The binder, a nanobody, covered a mostly helical surface of a DUF2384 domain-containing protein from Alphaproteobacteria. This patch joined the target's N-terminal helix to a helical stretch near the middle of the chain, with loops at its edges.

Target sequence: MLTKAINRIADLWSIKNSDLGAILGVSPASISQLRNGARELSPETKEFELAQYLARLFHSLDAMVGSDDRAAKSWLNTENRELQARPIDLLKTIRGLVACADYLDGYLGTN

Starting nanobody: EVQLLESGGGLVQPGGSLRLSCAASGRTSSIYAMGWFRQAPGKGREFVATIIHLVNYTYYGDSVKGRFTISRDNSKNTAYLQMNSLRAEDTAVYYCAAATDVPSRRYREELYDYWGQGTQVTVSS

Predicted structure:
């Protein structure tokens, strides 16, 4: 279930395998296997927890941009002055992933 | 296949509360998201709330935010909609819905694969 969701999210947002691997903390071989269905994310692993956070962030960003995939991709790949980085690069660390999630939760709370 | 059965609808006074339940059966392990939509007479379906339990995410329509709470009991494969501070404009048939894929446009009913038969909620003096 989560593996299918992550693959769908990567497709919708055109996330490169290299970026996805860095976000989930897994090797290029592991990402290739996840993307082609030869491997699934295993519960109780660090990469599963990171994948849960990425999926949660997907839904928050989708809400912020009103399901506009181009706007979502632009947000990920454009330097955000409040976050002081491109969100796609922040997602590659636990602290950055949480910071992006908190930023989006704050935005949705004011709408 | 997945079957959804709503319950908990009824007549309530303004300011009152109701809790709707949606019991899922069948291939419930395939459910990614569960949500609620409502349809008042002569109007289109309106998004109410969604829950994605695997990632602990909930989202609400603007008209119900702060008054309604969606939750899920995974051991019973049941989603709940707690409706507080009910108003006359909340009168509608409430439909439970389930999606087996990531609904990138979660407001759109066509992204939900399975639907219940609906339960009537009437808020009247």
């Amino acid at each position: 279930m989560l593996t299918k969701a992550i693959n769908r999210i990567a497709d919708l947002w055109s996330i490169k395998n290299s970026d996805l691997g860095a976000i989930l903390g897994v090797s290029p071989a592991s990402i290739s296997q996840l993307r082609n269905g030869a491997r699934e994310l295993s519960p109780e692993t660090k990469e599963f927890e990171l994948a849960q956070y990425l999926a949660r962030l997907f839904h928050s960003l989708d809400a912020m941009v009103g399901s506009d995939d181009r706007a979502a991709k632009s947000w990920l790949n454009t330097e955000n002055r409040e976050l002081q980085a491109r969100p796609i690069d922040l997602l590659k660390t636990i602290r950055g992933l949480v910071a992006c999630a908190d930023y989006l939760d704050g935005y949705l709370g004011t709408n | 296949e997945v079957q959804l059965l709503e319950s908990g609808g009824g007549l309530v006074q303004p300011g009152g509360s109701l809790r709707l339940s949606c019991a899922a059966s069948g291939r419930t392990s395939s459910i990614y998201a569960m949500g609620w939509f409502r349809q008042a007479p002569g109007k289109g379906r309106e998004f109410v709330a969604t829950i994605i339990h695997l990632v602990n995410y909930t989202y609400y329509g603007d008209s119900v935010k702060g008054r309604f709470t969606i939750s899920r009991d995974n051991s019973k494969n049941t989603a709940y909609l707690q409706m507080n501070s009910l108003r006359a404009e909340d009168t509608a048939v409430y439909y439970c819905a389930a999606a087996t894929d990531v609904p990138s446009r979660r407001y759109r009913e066509e992204l939900y694969d399975y639907w219940g038969q609906g339960t009537q909620v009437t808020v009247s003096s």

The structures were computed, and every change in binding was likewise a prediction, not a measurement. Numbering runs sequentially along each chain rather than following an antibody scheme. Mutations were always in the binder, and the residues they touched belong to the target. Each trial was compared with the parent, the best design up to that point.

## Trial 1: Y57F

In CDR2, Y57 lay against target H59 and S60 and hydrogen-bonded to the H59 backbone. Y57F gave a better predicted binder and became the parent. Phenylalanine kept both packing contacts without the hydrogen bond, while binder R105 gained a bond to the target's S67 backbone. The ring apparently served this site without needing a hydroxyl.

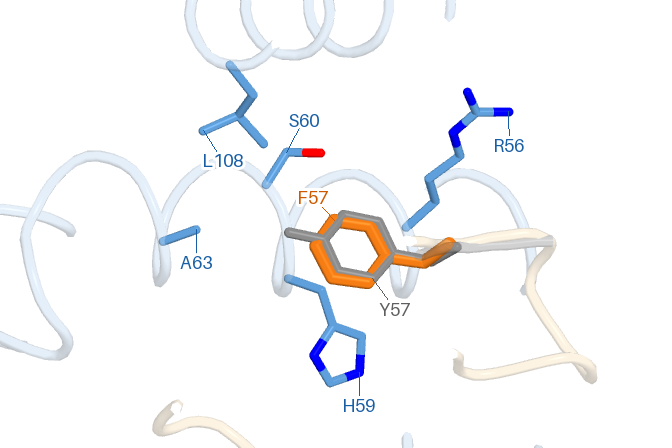
Y57F beside target H59 and S60, with the old side chain gray, the new one orange and target residues blue. The close-ups each come from a single predicted structure, whose polar contacts are dashed; the text follows the consensus of the predictions, so the two can differ.

## Trial 2: V55K/F57Y/P103G

V55 rested on target Q52, A55 and R56, F57 on H59 and S60, and P103 of CDR3 on R8, L12 and F58. The variant was far inferior by the score, and no reliable pose emerged. Lysine near target R56 may have been repelled, and glycine may have loosened CDR3, but the effects could not be separated.

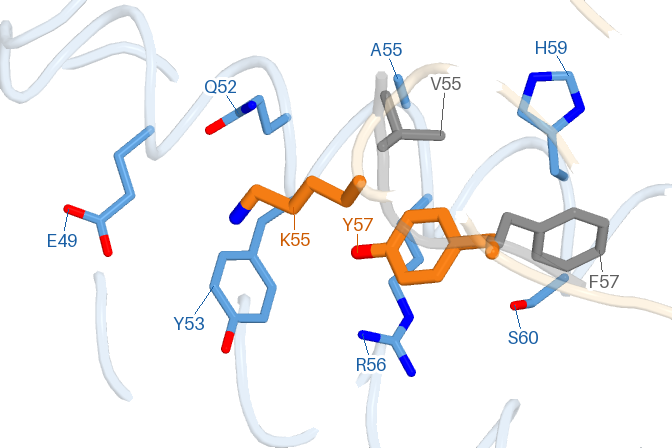
V55K and F57Y, laid onto the parent's pose, near target Q52, R56 and H59.

## Trial 3: L54W/F57M/R105K

L54 of CDR2 touched target M1, L2 and F48, and its backbone bonded to Q52. F57 met H59 and S60, while R105 of CDR3 bonded to S67 and formed salt bridges with D62 and D69. The modelled interaction became much weaker. W54 kept only L2 and F48, M57 added R56, and K105 merely leaned on S67. Tryptophan's bulk and the lost salt bridges were both plausible causes.

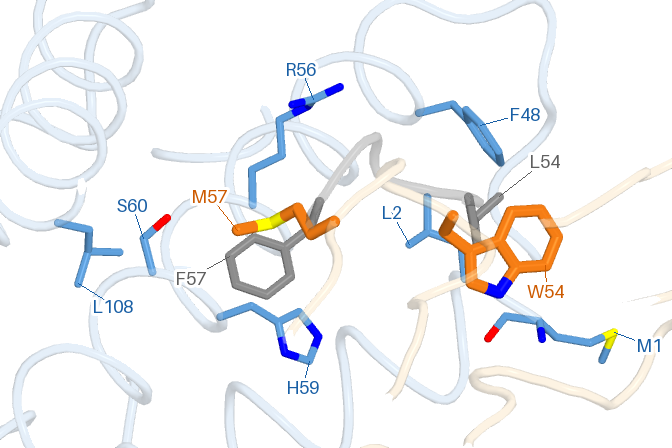
L54W and F57M with target M1, L2, F48, R56 and H59.

## Trial 4: Y32I

Y32 of CDR1 sat against target M1, A5 and H59, hydrogen-bonding to the histidine. Y32I was a far poorer predicted binder and could not be placed with confidence. Isoleucine is shorter and has neither ring nor hydroxyl, so it probably could not span the two helices as tyrosine did.

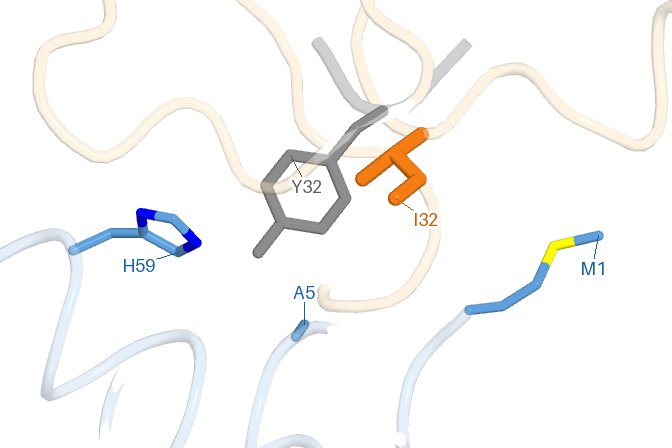
Y32I among target M1, A5 and H59.

## Trial 5: L54S

This mutation removed the leucine that covered target M1, L2 and F48 and made a backbone bond to Q52. The modelled interaction weakened. Serine only grazed L2 and Q52, and new hydrogen bonds from binder V55 and Y59 came with losses elsewhere. A small polar side chain seemed a poor match for this hydrophobic patch.

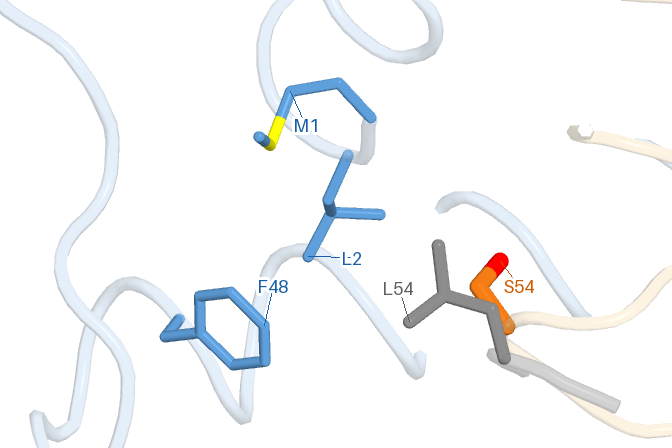
L54S facing target M1, L2 and F48.

## Trial 6: I31V

I31 of CDR1 only brushed target M1. With I31V the design was about level by the score, and the parent stayed. Valine made the same marginal contact, suggesting that the missing carbon had contributed little.

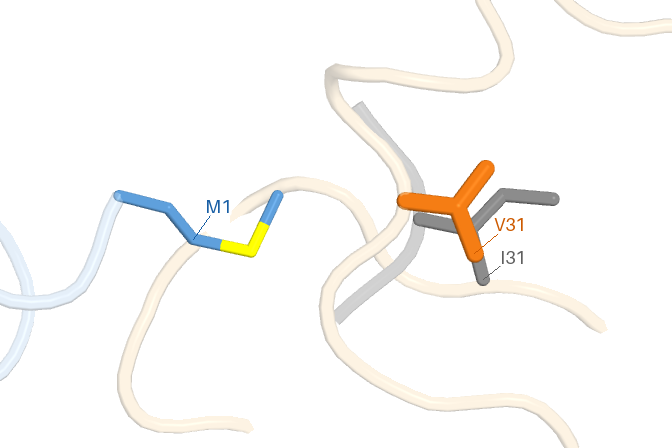
I31V next to target M1.

## Trial 7: F57M/Y59F/S104N

F57 lay on target H59 and S60, binder Y59 touched A63, and the backbone of S104 in CDR3 bonded to H59. The combination was a poorer predicted binder. M57 exchanged S60 for R56, F59 shifted to H59, and N104 lost the backbone bond. Framework residue K65 also lost its bond to target L108. Several small losses may have added up.

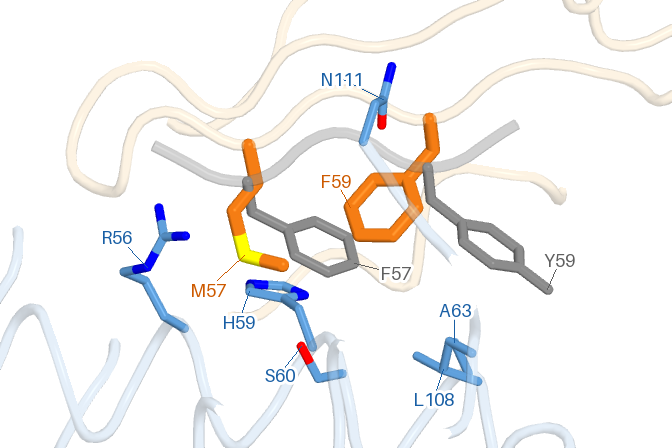
F57M and Y59F near target R56, H59, S60 and A63.

## Trial 8: S29E/I52Y/R105F

S29 of CDR1 skimmed target M1, I52 of CDR2 pressed on H59, and R105 engaged D62, S67 and D69. By the score, this variant was greatly inferior. It had no dependable pose to inspect, though tyrosine may have crowded target H59 and phenylalanine could not form salt bridges.

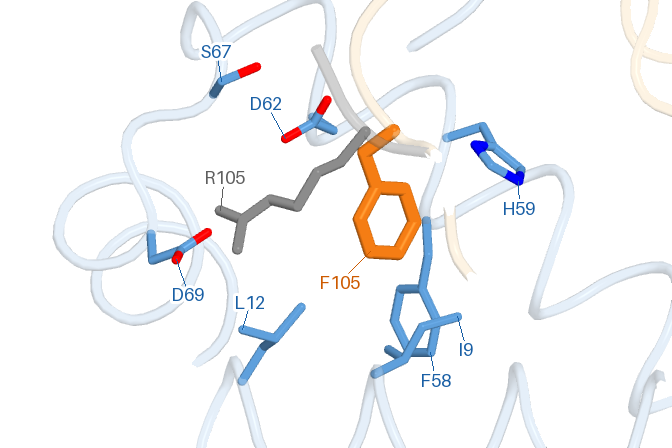
R105F near target D62, S67 and D69.

## Trial 9: Y32F/V102I

Y32 contacted target M1, A5 and H59, and V102 of CDR3 contacted K4 and A5. The modelled interaction grew far weaker, leaving the binder's position uncertain. Phenylalanine retained the ring but could not supply tyrosine's hydrogen bond to H59. That hinted at a role for the hydroxyl, although the larger side chain at 102 might also have interfered.

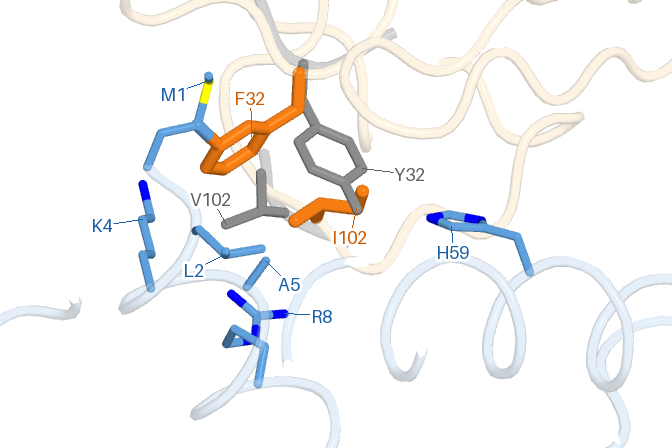
Y32F and V102I around target K4, A5 and H59.

## Trial 10: S104F/R105P/Y107W

All three mutations fell in CDR3. S104 had a backbone bond to target H59, R105 held D62, S67 and D69, and Y107 had no consistent contact. The variant was superior by the score and became the parent. F104 settled against I9, H59 and D62, whereas P105 and W107 had no stable partners. New aromatic packing probably outweighed the lost salt bridges, though this trial alone could not assign credit.

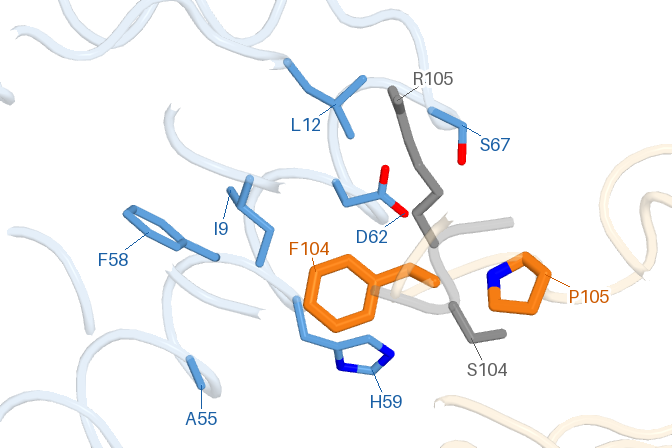
S104F and R105P near target I9, H59, D62 and S67.

## Trial 11: I31T/P105G

I31 lightly touched target M1, and P105 made no lasting contact. The modelled interaction got stronger, so both mutations were carried forward. T31 stayed clear of the target, while the G105 backbone bonded to D62. Binder V102 gained contact with K4, and P103 and F104 with L12, although binder R106 lost a salt bridge to D62. Unlike proline, glycine has a backbone NH and bends freely, which may have let CDR3 sit closer.

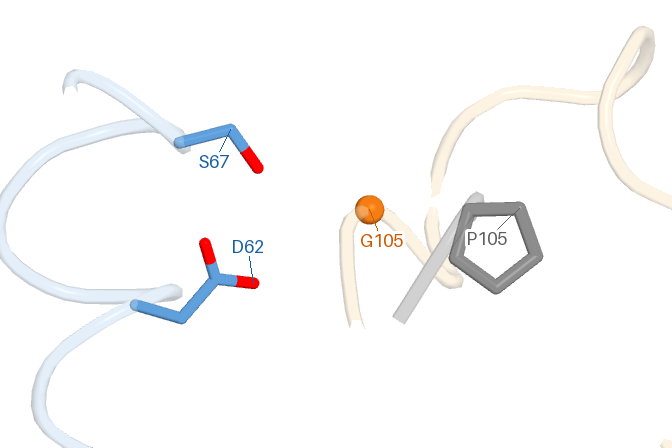
P105G beside target D62 and S67.

## Trial 12: Y32R/I52L/W107Y

Y32 and I52 both met target H59, with Y32 also touching M1 and A5. In the current parent, W107 lay across D62, A63, G66 and S67. The result was a much poorer predicted binder with no trustworthy pose. Losing Y32 was a likely cause, given trial 4, but the other mutations could have contributed.

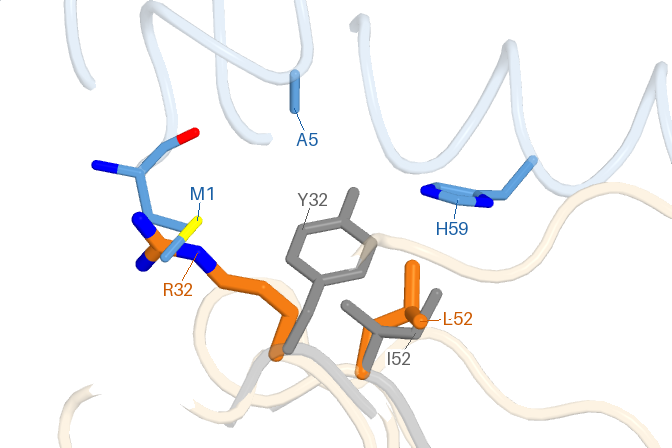
Y32R and I52L, laid onto the parent's pose, with target M1, A5 and H59.

## Trial 13: F104S/W107Y

F104 now nestled among target I9, L12, W13, F58, H59 and D62, with W107 covering the stretch from D62 to S67. This pair of reversions was far inferior by the score. S104 hydrogen-bonded to D62, Y107 scarcely reached S67, and binder R106 regained its salt bridge. Those polar contacts apparently could not replace the packing of two large aromatic side chains.

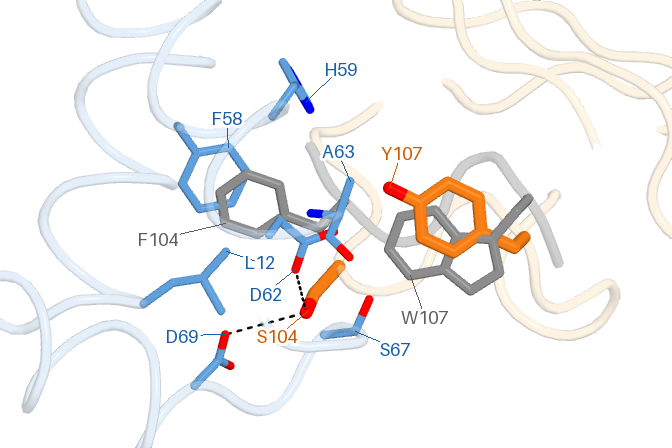
F104S and W107Y with target L12, F58, D62 and S67.

## Trial 14: F57Y/F104P/W107Y

F57 covered target R56, H59 and S60, F104 filled the pocket around L12 and F58, and W107 lay by A63 and G66. The modelled interaction weakened sharply. Y57 recovered its bond to the H59 backbone but packed on that residue alone, P104 just brushed H59 and D62, and Y107 had no persistent contact. Lost packing at all three sites was the likely explanation.

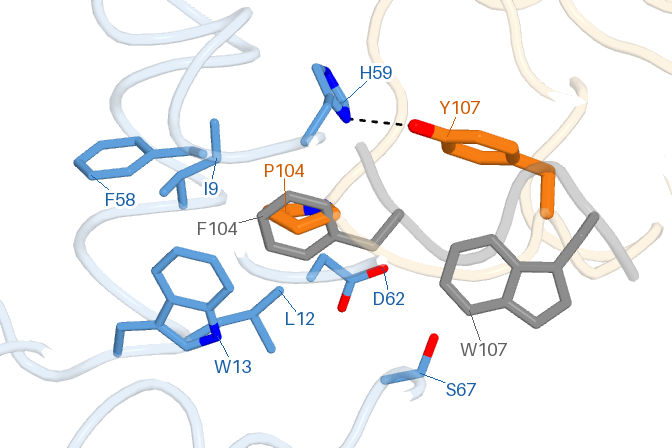
F104P and W107Y near target I9, L12, F58, H59 and D62.

## Trial 15: S29M/Y59V/V102I

S29 grazed target M1 and binder Y59 rested on A63. V102 touched K4, A5 and R8, with a backbone bond to R8. Together the mutations made a far poorer predicted binder. M29 remained peripheral, V59 lost A63, and I102 traded K4 for I9 and lost the backbone bond. Binder P103 and W107 also shed contacts, so CDR3 may have been displaced.

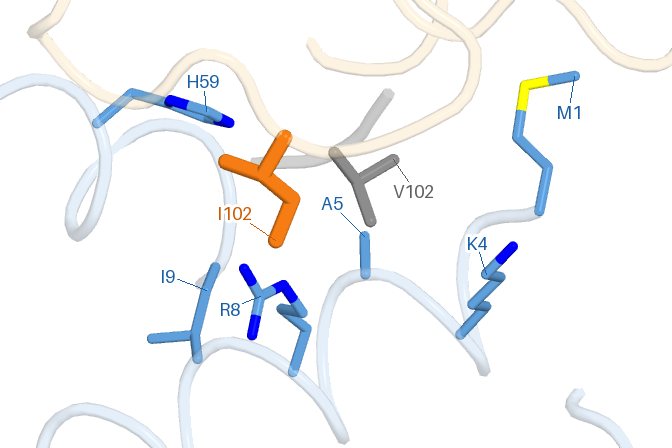
V102I against target K4, A5, R8 and I9.

## Trial 16: Y32L/L54V/F104G

Y32 linked target M1, A5 and H59, L54 touched M1, L2 and Q52, and F104 occupied the pocket around L12 and F58. The design was markedly inferior by the score, and its placement was unresolved. Shrinking all three side chains presumably removed too much contact surface.

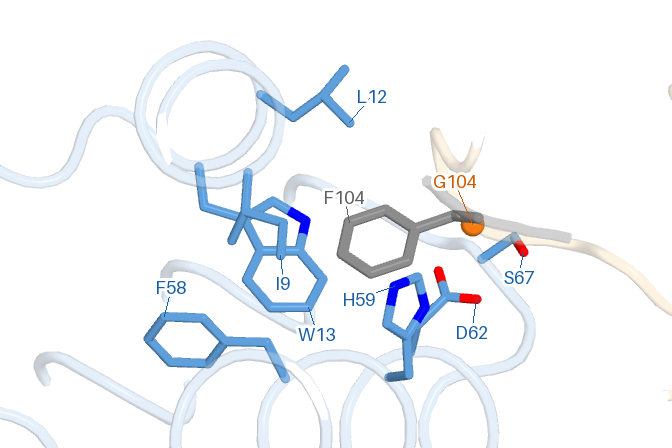
F104G amid target I9, L12, W13 and F58.

## Trial 17: F104T

Here only F104 changed, the residue surrounded by target I9, L12, W13, F58, H59 and D62. The modelled interaction became weaker, and the parent was kept. Threonine made only glancing contacts with L12, F58, D62 and S67, and binder P103 lost I9. This single mutation supported the idea that the pocket needed a large hydrophobic side chain.

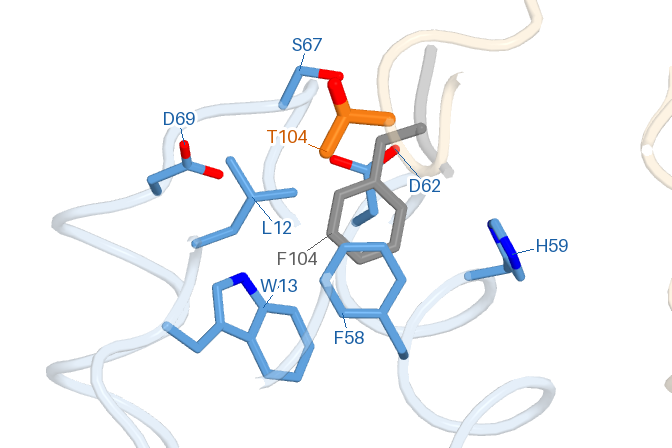
F104T with target L12, F58, D62 and S67.

## The resulting design

The best design came from trial 11 and differed from the start by I31T/Y57F/S104F/R105G/Y107W. It was a far better predicted binder than the starting nanobody, with a confidently modelled interface.

Final nanobody: EVQLLESGGGLVQPGGSLRLSCAASGRTSSTYAMGWFRQAPGKGREFVATIIHLVNFTYYGDSVKGRFTISRDNSKNTAYLQMNSLRAEDTAVYYCAAATDVPFGRWREELYDYWGQGTQVTVSS

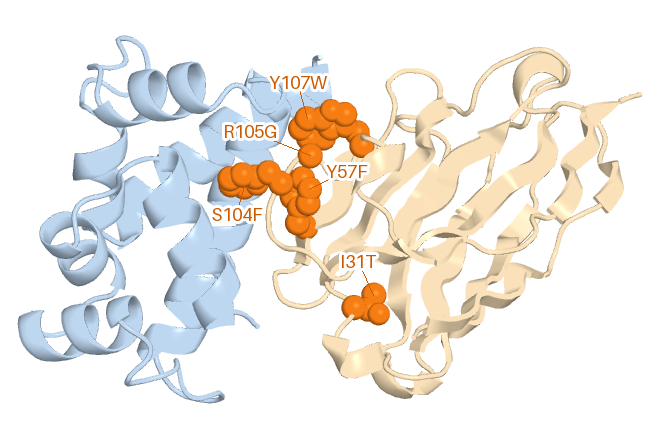
The whole final complex, with the target pale blue, the binder pale orange and side chains that differ from the start as orange spheres.

## What the target wanted

The predictions favored close packing around target H59 and the neighboring hydrophobic pocket. Single mutations gave the clearest evidence: tyrosine at binder position 32 to bridge M1, A5 and H59, leucine at 54 to cover M1 and L2, phenylalanine at 57 against H59 and S60, and phenylalanine at 104 among I9, L12, W13 and F58.

Evidence from combined mutations was less certain. It favored flexible glycine at 105 beside target D62, tryptophan at 107 over A63 to S67, and keeping the binder's I52, V55, Y59, V102 and P103. Binder position 31 tolerated change, and the salt bridges from R105 were dispensable once CDR3 was remodelled.

The predictions argued against replacing Y32, putting small side chains at 54 or 104, and giving up aromatic packing for an extra polar contact.